Scientist: The target is a winged helix-turn-helix transcriptional regulator from Actinomycetes, possibly just one domain of it. Its sequence is: MNDENPQLAPYAAVSLIFSALSNPARSAIVHRLTESPCYVGELVEHLELSQPLVSQHLKVLRQANLVQAVRHGRQSRYQLMDEHVTHLFLDALHHTHEHAAQDREEELHDDDSVES

The binder is an antibody Fv, with each chain numbered sequentially, and it starts as: VH: DVQLQESGPSLVKPSQTLSLTCSVTGDPISVNQWSWIRKFPGNRLEYMGFVDNNGNTYYNPSLKSRISITRDTSKNQYYLDLNSVTTEDTATYYCANLLNGYWGQGTLVTVSA VL: DIVLTQSPATLSVTPGNSVSLSCRASQSVSIYLHWYQQKSHESPRLLIKYASTLESGIPSRFSGSGSGTDFTLSINSVETEDFGMYFCQQSKDYPRTFGGGTKLEIK

Structure prediction before any mutation:
């Protein structure tokens, strides 16, 4: 990506946030963390993924400033960086639920082979 | 387990500064957002402000010229200073972490001559 | 400031019956509405966050619903320990604001 365009440079950081959230597993981690802080083991159990994979997803989220870790002895407990992250994610999730309901009510029965 | 406890005077004279301390155990105050809320006689609750994980503050505009919230991460404490109090500042003062639903027990502060 | 209006101000109920408490916002708060219980001489206790998410350790007889401006806290089969004050609180905007409360008392 050529970042010499001054019109685009202000959007690099926010673009990284959305890139980090473009993965369903990372979205699920963020959703769970809106409820409470979690240890890695709790996320492993919740997502039914391997611990190395969950840890890698947490690294991506941390590098995007979406989550932070707090040390508790040898374990780290993860939480969302701030309330802006909570609102960003829950707004997006709520938006998808509203449009899914509208789409079902407005679903066309006509043949979509023409328009699809 | 996270616990919050308010401490400070229970009686303050008008025009003085009300100063309270919140002592936090269980989590470091360098993480998350820590607030002050007060409850007036008659059960009205007012959000006063916060200090966050970066030391940034927010103050309710209704109080902005009189309120200061500070912290000492080495003592795991954060503080409320409310200047130029009047009898209308009589309330029970709570420290809280609203995101996680943690509240102190509250301390009644009476402002009286 | 976003005003939260709770109704009724007082609700008298016989234990075992179900009740619903209302919170109406002066403008949309989306799902950023939370419910607290406060008994005499105690600090507030979080029951429901984000309109409908039950806090850990809260009995399942409590539930929340709504979005936007109209929200409901429901208590199925009220128990004697449930009497006290209930407050809604919004986290959509600053300053955070609270409703005036509903007192749940024994009939």
């Amino acid at each position: 990506m050529n970042d010499e365009n001054p019109q685009l440079a202000p959007y690099a950081a926010v673009s990284l946030i959305f890139s980090a959230l473009s993965n369903p597993a990372r979205s699920a981690i963020v959703h769970r963390l809106t409820e409470s802080p979690c240890y890695v083991g709790e996320l492993v159990e919740h997502l039914e993924l391997s611990q190395p994979l969950v840890s890698q997803h947490l690294k991506v989220l941390r590098q995007a400033n979406l989550v932070q870790a707090v040390r508790h002895g040898r374990q780290s407990r993860y939480q969302l960086m701030d309330e802006h992250v909570t609102h960003l994610f829950l707004d997006a999730l709520h938006h998808t639920h509203e449009h899914a309901a509208q789409d079902r009510e407005e679903e066309l029965h006509d043949d979509d082979s023409v328009e699809s | 387990d996270v616990q919050l406890q308010e401490s400070g005077p229970s009686l303050v004279k008008p025009s003085q500064t009300l100063s309270l301390t919140c002592s936090v155990t269980g989590d470091p105050i360098s993480v998350n957002q820590w607030s002050w809320i007060r409850k007036f006689p008659g059960n009205r609750l007012e959000y006063m402000g916060f200090v966050d994980n970066n030391g940034n503050t927010y103050y309710n505009p209704s109080l902005k010229s009189r309120i200061s919230i500070t912290r000492d991460t080495s003592k795991n404490q954060y503080y409320l200073d409310l200047n130029s109090v009047t009898t209308e500042d009589t309330a029970t003062y709570y420290c809280a972490n609203l995101l996680n639903g943690y509240w102190g027990q509250g301390t009644l502060v009476t402002v009286s001559a | 400031d976003i005003v939260l209006t709770q109704s009724p101000a007082t609700l008298s109920v016989t234990p075992g019956n179900s009740v619903s408490l209302s919170c109406r916002a002066s403008q949309s708060v989306s799902i950023y509405l939370h419910w607290y219980q406060q008994k005499s001489h105690e600090s507030p206790r979080l029951l429901i966050k984000y309109a409908s998410t039950l806090e850990s350790g809260i009995p399942s007889r409590f539930s929340g619903s709504g979005s936007g401006t109209d929200f409901t806290l429901s208590i199925n089969s009220v128990e004697t320990e449930d009497f006290g004050m209930y407050f809604c609180q919004q986290s959509k905007d600053y300053p955070r604001t609270f409703g005036g409360g509903t007192k749940l008392e024994i009939k």

What site does it cover?

Colleague: The light chain lies along a target helix running from Glu83 to His94 and also reaches Glu35. The heavy chain meets target strands carrying Val70 and Arg77. All structures and outcomes here are computed predictions, not experimental measurements. Each design is compared with the reference, meaning the best design so far.

Scientist: Is light Y32N/K92R, in CDR-L1 and CDR-L3, likely to harm binding?

Colleague: Yes, it is predicted to be far worse. Light Tyr32 lies against target His87, Leu90 and Asp91, hydrogen bonding to the His87 backbone and to Asp91, while light Lys92 only grazes His87. The variant has no reliable pose. Losing the ring is a plausible cause, but the substitutions come together, so neither can be singled out.

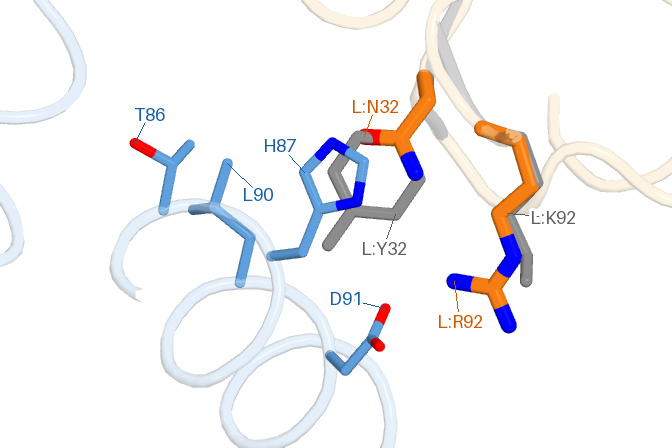
Light Y32N/K92R laid onto the earlier pose near target Thr86, His87, Leu90 and Asp91, with old side chains gray, new ones orange and target residues blue. Dashes in these pictures mark polar contacts in a single prediction; the discussion ignores those that don't recur across predictions.

Scientist: If heavy G26S in CDR-H1 were built, would it beat the reference?

Colleague: Probably not; they are predicted to be even. Glycine and serine both just brush target His72, so the small added side chain seems to find little to do.

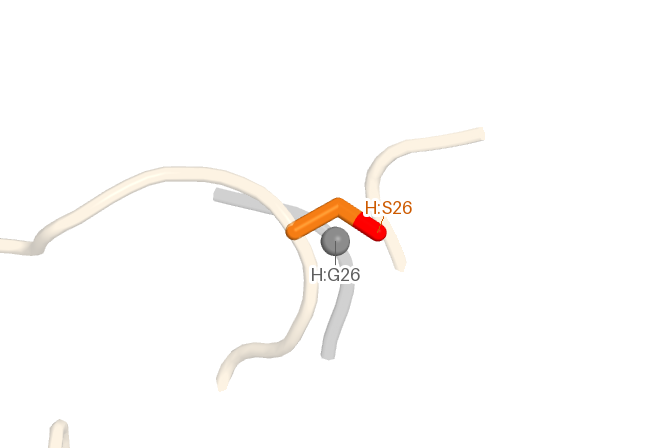
Heavy G26S, with no target residue close enough to be drawn.

Scientist: Would switching to heavy G26S/light I31W improve our binder?

Colleague: No, the prediction is a setback. Light Ile31, in CDR-L1, rests on target Leu90 and His94, whereas the variant cannot be placed with confidence. Since G26S alone is neutral, tryptophan is the likelier cause, perhaps because it is too bulky to fit against the helix.

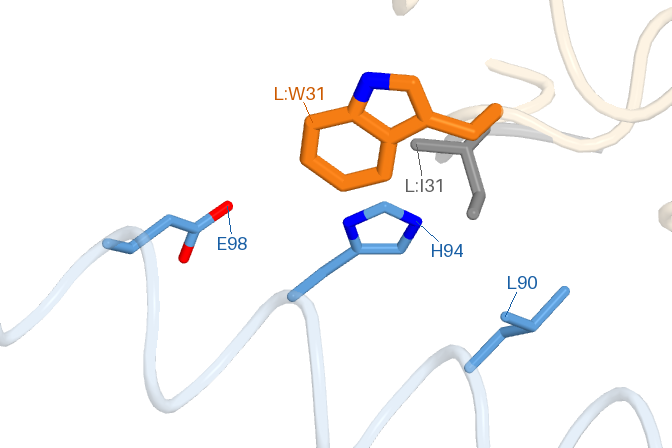
Light I31W beside target Leu90, His94 and Glu98.

Scientist: Tell me whether heavy N56S, in CDR-H2, affects binding.

Colleague: It doesn't appear to in the predictions. Neither asparagine nor serine makes lasting contact with the target, so there is little to gain or lose.

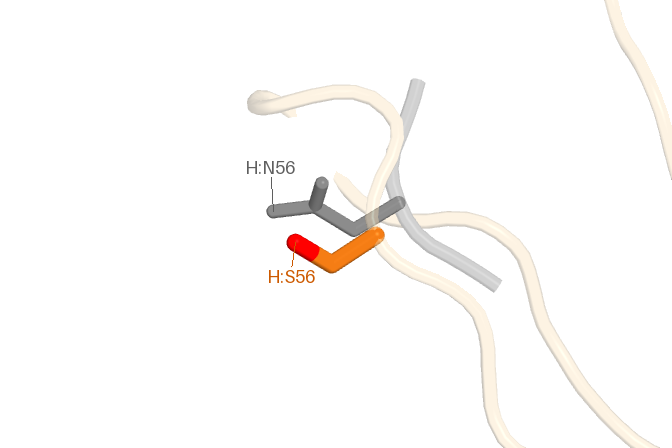
Heavy N56S, with no target residue near enough to show.

Scientist: Is light R96G, in CDR-L3, likely to be harmful?

Colleague: Yes, binding is predicted to weaken. Light Arg96 forms a salt bridge with target Glu83, and with glycine the pose becomes uncertain. That suggests the charge pair helps position the binder, though glycine may also loosen the loop.

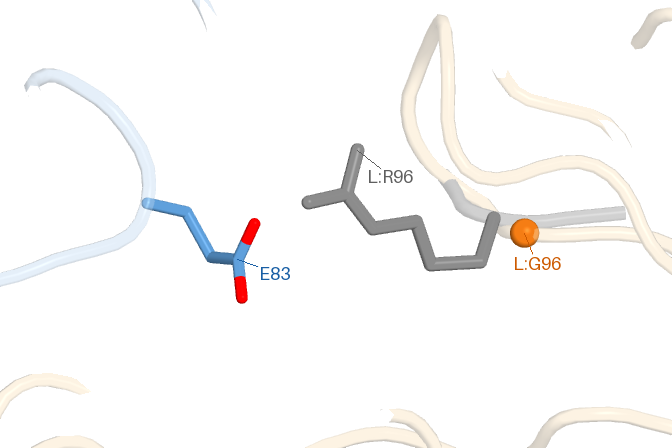
Light R96G and target Glu83.

Scientist: Would heavy N100Y, in CDR-H3, bind better than the reference?

Colleague: Most likely, yes; it is predicted to be better and becomes the reference. The asparagine hardly reaches target Pro37. Tyrosine spreads across Glu35, Ser36, Pro37 and Gln79 and hydrogen bonds to the backbone of Leu33 and Leu80. Heavy Asn32 also gains a hydrogen bond to target Gln79. A broad ring with a polar tip seems to suit this mix of proline surface and accessible backbone.

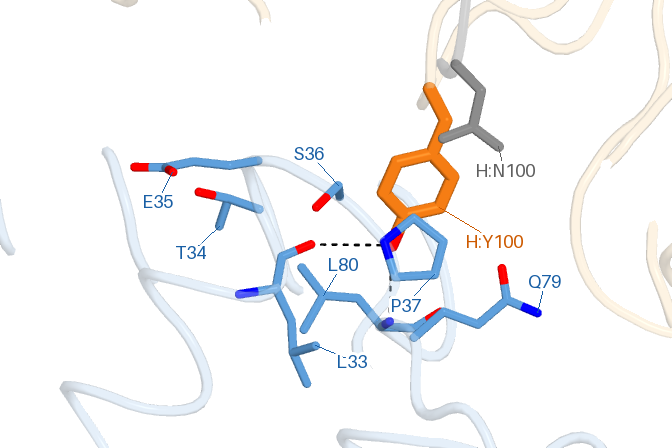
Heavy N100Y among target Leu33, Glu35, Ser36, Pro37, Gln79 and Leu80.

Scientist: Would adopting light I31V be an improvement?

Colleague: No, it is computed to be a lateral change, so isoleucine stays. Valine keeps the contact with target His94 and gives up Leu90. This position apparently tolerates a little less bulk more readily than a lot more.

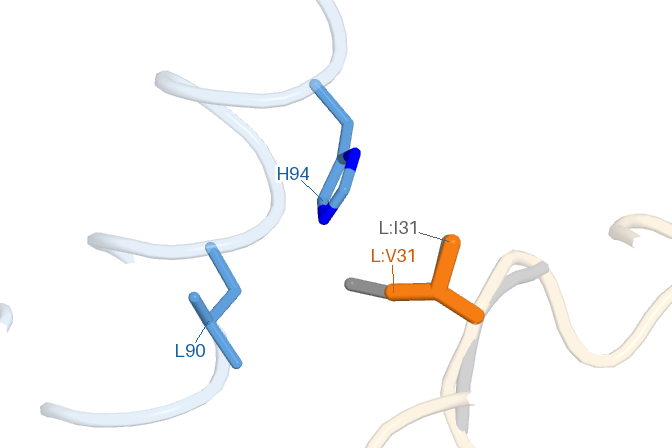
Light I31V next to target Leu90 and His94.

Scientist: Does heavy Y100L/light Y50F affect binding?

Colleague: It seems to: predicted binding is far weaker. Heavy Leu100 touches only target Pro37, losing the tyrosine's wider coverage and backbone hydrogen bonds. Light Phe50, in CDR-L2, sits on target Thr86 and Leu90 as its tyrosine does, and the heavy Val31 backbone gains a hydrogen bond to target Gln68. The visible losses point to position 100, but a cost from Y50F cannot be excluded.

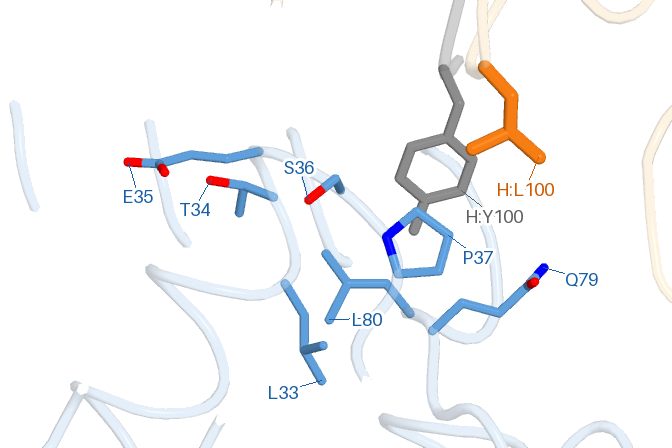
Heavy Y100L with target Leu33, Glu35, Ser36, Pro37, Gln79 and Leu80.

Scientist: Is heavy Y100W likely to do harm?

Colleague: No, it is predicted to be neutral, and tyrosine is retained. Tryptophan lacks the backbone hydrogen bonds but covers target Thr34 through Pro37. Elsewhere, heavy Val31 trades packing against target Gln68 for a backbone hydrogen bond, and heavy Gly26 loses a backbone hydrogen bond to target His72. I infer that a larger aromatic surface can stand in for tyrosine's polar contacts.

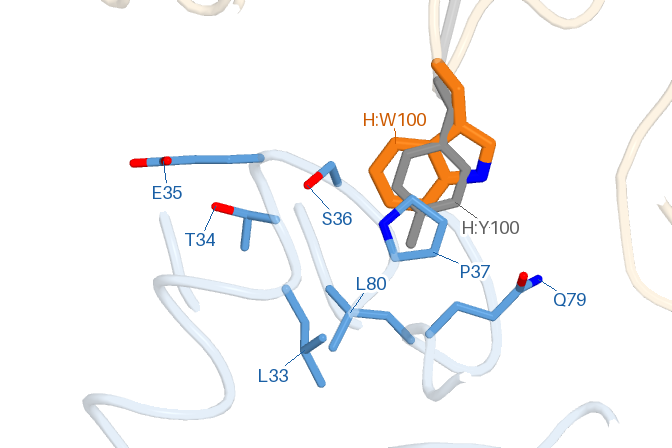
Heavy Y100W by target Thr34, Glu35, Ser36 and Pro37.

Scientist: Suppose heavy N53R, in CDR-H2, were built. Would it beat the reference?

Colleague: Most likely, yes; the predicted gain makes it the new reference. Asparagine only skims target Met81. Arginine lies along it and hydrogen bonds to its backbone and to Gln68, probably helped by its length and polar end. The heavy Val31 backbone now bonds to target Gln68 and Gln79, although Val31 stops packing against Gln68. Heavy Tyr100 also gives up its contacts with target Leu33 and Gln79.

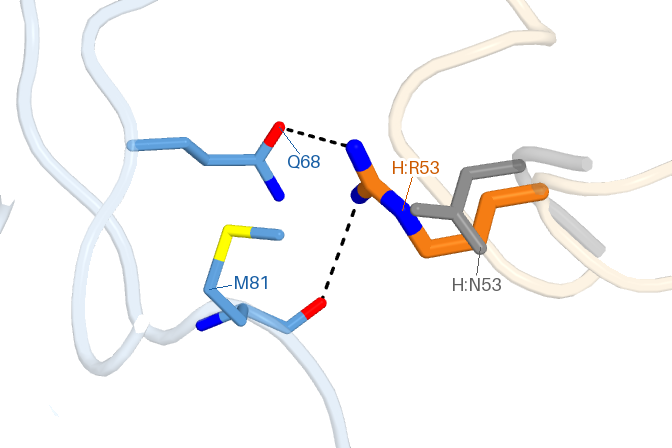
Heavy N53R with target Gln68 and Met81.

Scientist: Would swapping in light K49I, a framework substitution, improve things?

Colleague: No, the predictions make it a sideways move, and lysine stays. Light Lys49 leans on target Glu35 and hydrogen bonds to its backbone; isoleucine keeps only the packing. Meanwhile heavy Tyr100 regains contacts with target Leu33, Gln79 and Leu80. Either the lysine's bond matters little or those gains offset it.

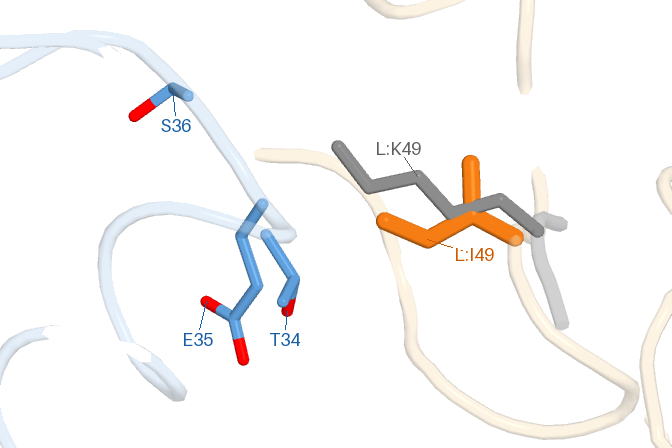
Light K49I near target Thr34, Glu35 and Ser36.

Scientist: Tell me whether heavy Y100K changes binding.

Colleague: It seems to: modelled binding weakens. In the current reference, the tyrosine rests on target Ser36 and Pro37. Lysine leaves that surface and hydrogen bonds to Gln79 instead. A flexible, charged chain appears to be a poor replacement for a ring against this loop.

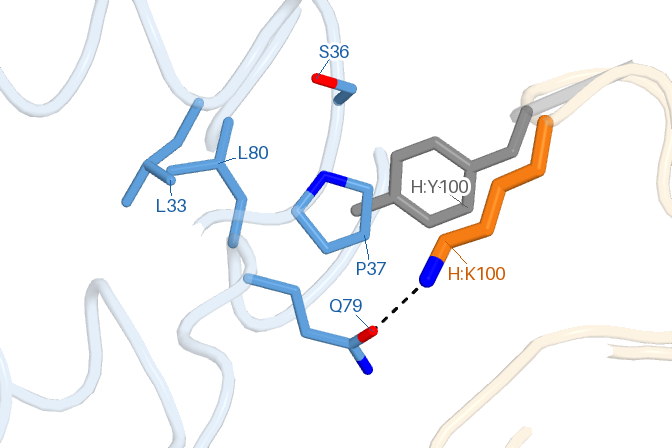
Heavy Y100K with target Leu33, Ser36, Pro37, Gln79 and Leu80.

Scientist: Is light P95L, in CDR-L3, likely to hurt?

Colleague: No, it is expected to be neutral, and it isn't carried forward. Neither proline nor leucine engages the target steadily. Neighboring light Tyr94 picks up a hydrogen bond to target His84, with no evident benefit.

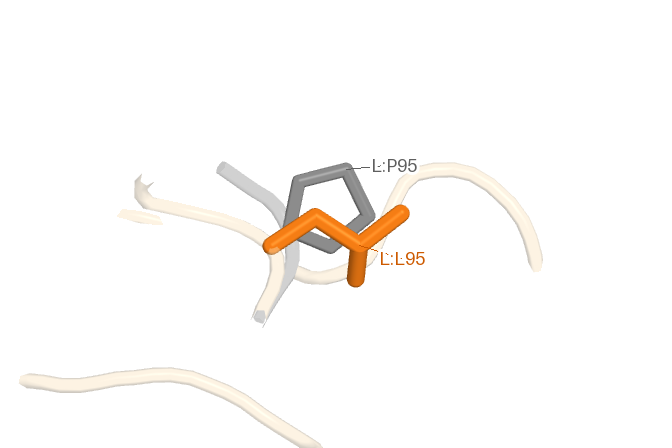
Light P95L, with no target residue close enough to appear.

Scientist: Would light Y32M outperform the reference?

Colleague: Probably not; it is predicted to fall short. Methionine touches only target His87, losing tyrosine's packing against Leu90 and Asp91 and all its hydrogen bonds. Heavy Tyr100 recovers contacts with target Leu33, Gln79 and Leu80, but that doesn't compensate. This substitution isolates position 32, and suggests the helix favors a ring that can also hydrogen bond, which fits the earlier asparagine result.

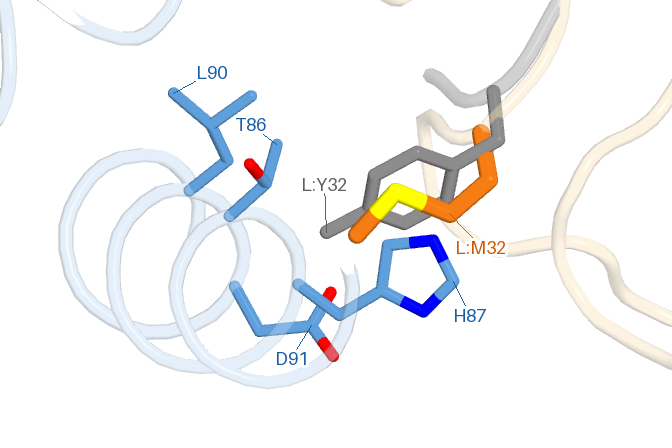
Light Y32M against target Thr86, His87, Leu90 and Asp91.

Scientist: Would moving to heavy G26E/L99M improve our binder?

Colleague: Yes, it is a predicted improvement and becomes the reference. Heavy Glu26 settles against target His72, which glycine only brushes. In CDR-H3, heavy Leu99 just skirts target Glu83 and Thr86, whereas methionine nestles against Leu80, Asp82 and Glu83. Longer, flexible side chains may be closing gaps at both places, but the credit cannot be divided between them.

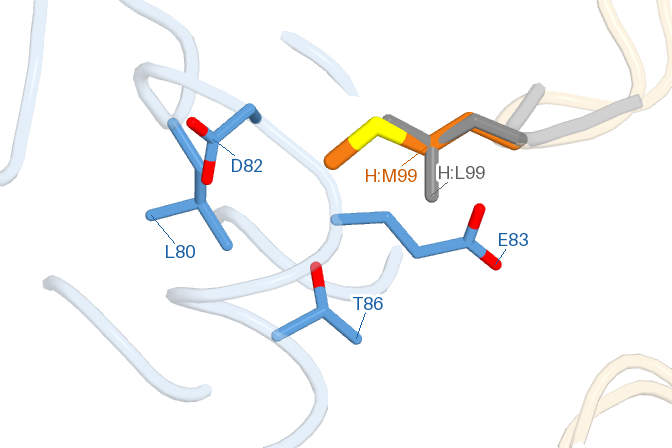
Heavy L99M with target Leu80, Asp82, Glu83 and Thr86.

Scientist: Does heavy D27W/Y100F make a difference to binding?

Colleague: It seems to: predicted binding weakens, so the reference stands. Heavy Asp27, in CDR-H1, touches target Val70, hydrogen bonds to His72 and forms a salt bridge with Arg77. Tryptophan lies against Pro37, Val70 and Arg77 without those polar bonds. Heavy Phe100 keeps target Pro37 but loses Ser36. Heavy Pro28 gains contact with target Val70, while heavy Glu26 and Met99 lose target His72 and Leu80, respectively. The missing charge pair, the missing hydroxyl or both could be responsible.

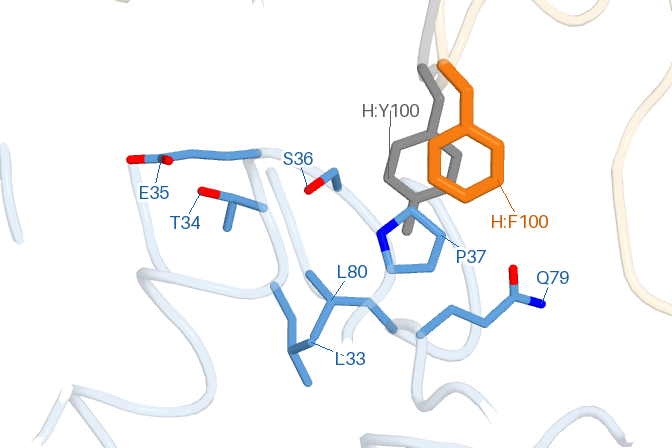
Heavy Y100F near target Leu33, Glu35, Ser36, Pro37, Gln79 and Leu80.

Scientist: Which design comes out best overall?

Colleague: The one with heavy G26E/N53R/L99M/N100Y and an unchanged light chain. It is predicted to bind far better than the starting design, and its interface is modelled with confidence. Its sequence is: VH: DVQLQESGPSLVKPSQTLSLTCSVTEDPISVNQWSWIRKFPGNRLEYMGFVDRNGNTYYNPSLKSRISITRDTSKNQYYLDLNSVTTEDTATYYCANLMYGYWGQGTLVTVSA VL: DIVLTQSPATLSVTPGNSVSLSCRASQSVSIYLHWYQQKSHESPRLLIKYASTLESGIPSRFSGSGSGTDFTLSINSVETEDFGMYFCQQSKDYPRTFGGGTKLEIK

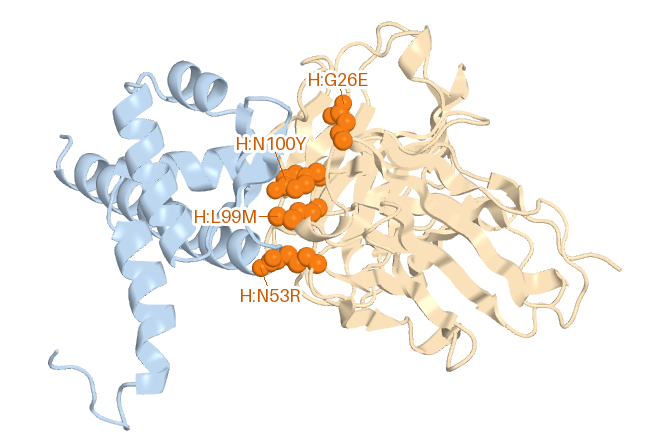
The whole final complex, with the target pale blue, the binder pale orange and side chains that differ from the start as orange spheres.

Scientist: What does this target want from a binder?

Colleague: Along the target helix, the predictions favor light Tyr32 against His87, Leu90 and Asp91, a positive charge at light 96 opposite Glu83, and a modest branched side chain at light 31 by His94.

Over target Ser36 and Pro37, they favor a large aromatic at heavy 100, either tyrosine or tryptophan. Heavy 53 benefits from arginine's reach to target Met81. The hydrogen bonds of both Tyr100 and Arg53 are absent from the final model while their packing persists, so surface coverage looks like the steadier feature. Heavy Glu26 and Met99 are favored as a pair, and heavy Asp27 is prudent to keep opposite target Arg77.

The predictions argue against methionine at light 32, glycine at light 96, lysine at heavy 100 and probably tryptophan at light 31. Leucine and phenylalanine at heavy 100 are suspect too, though each appears only alongside another substitution. The substitutions at heavy 56 and light 95, which make no lasting target contact, bring no predicted gain.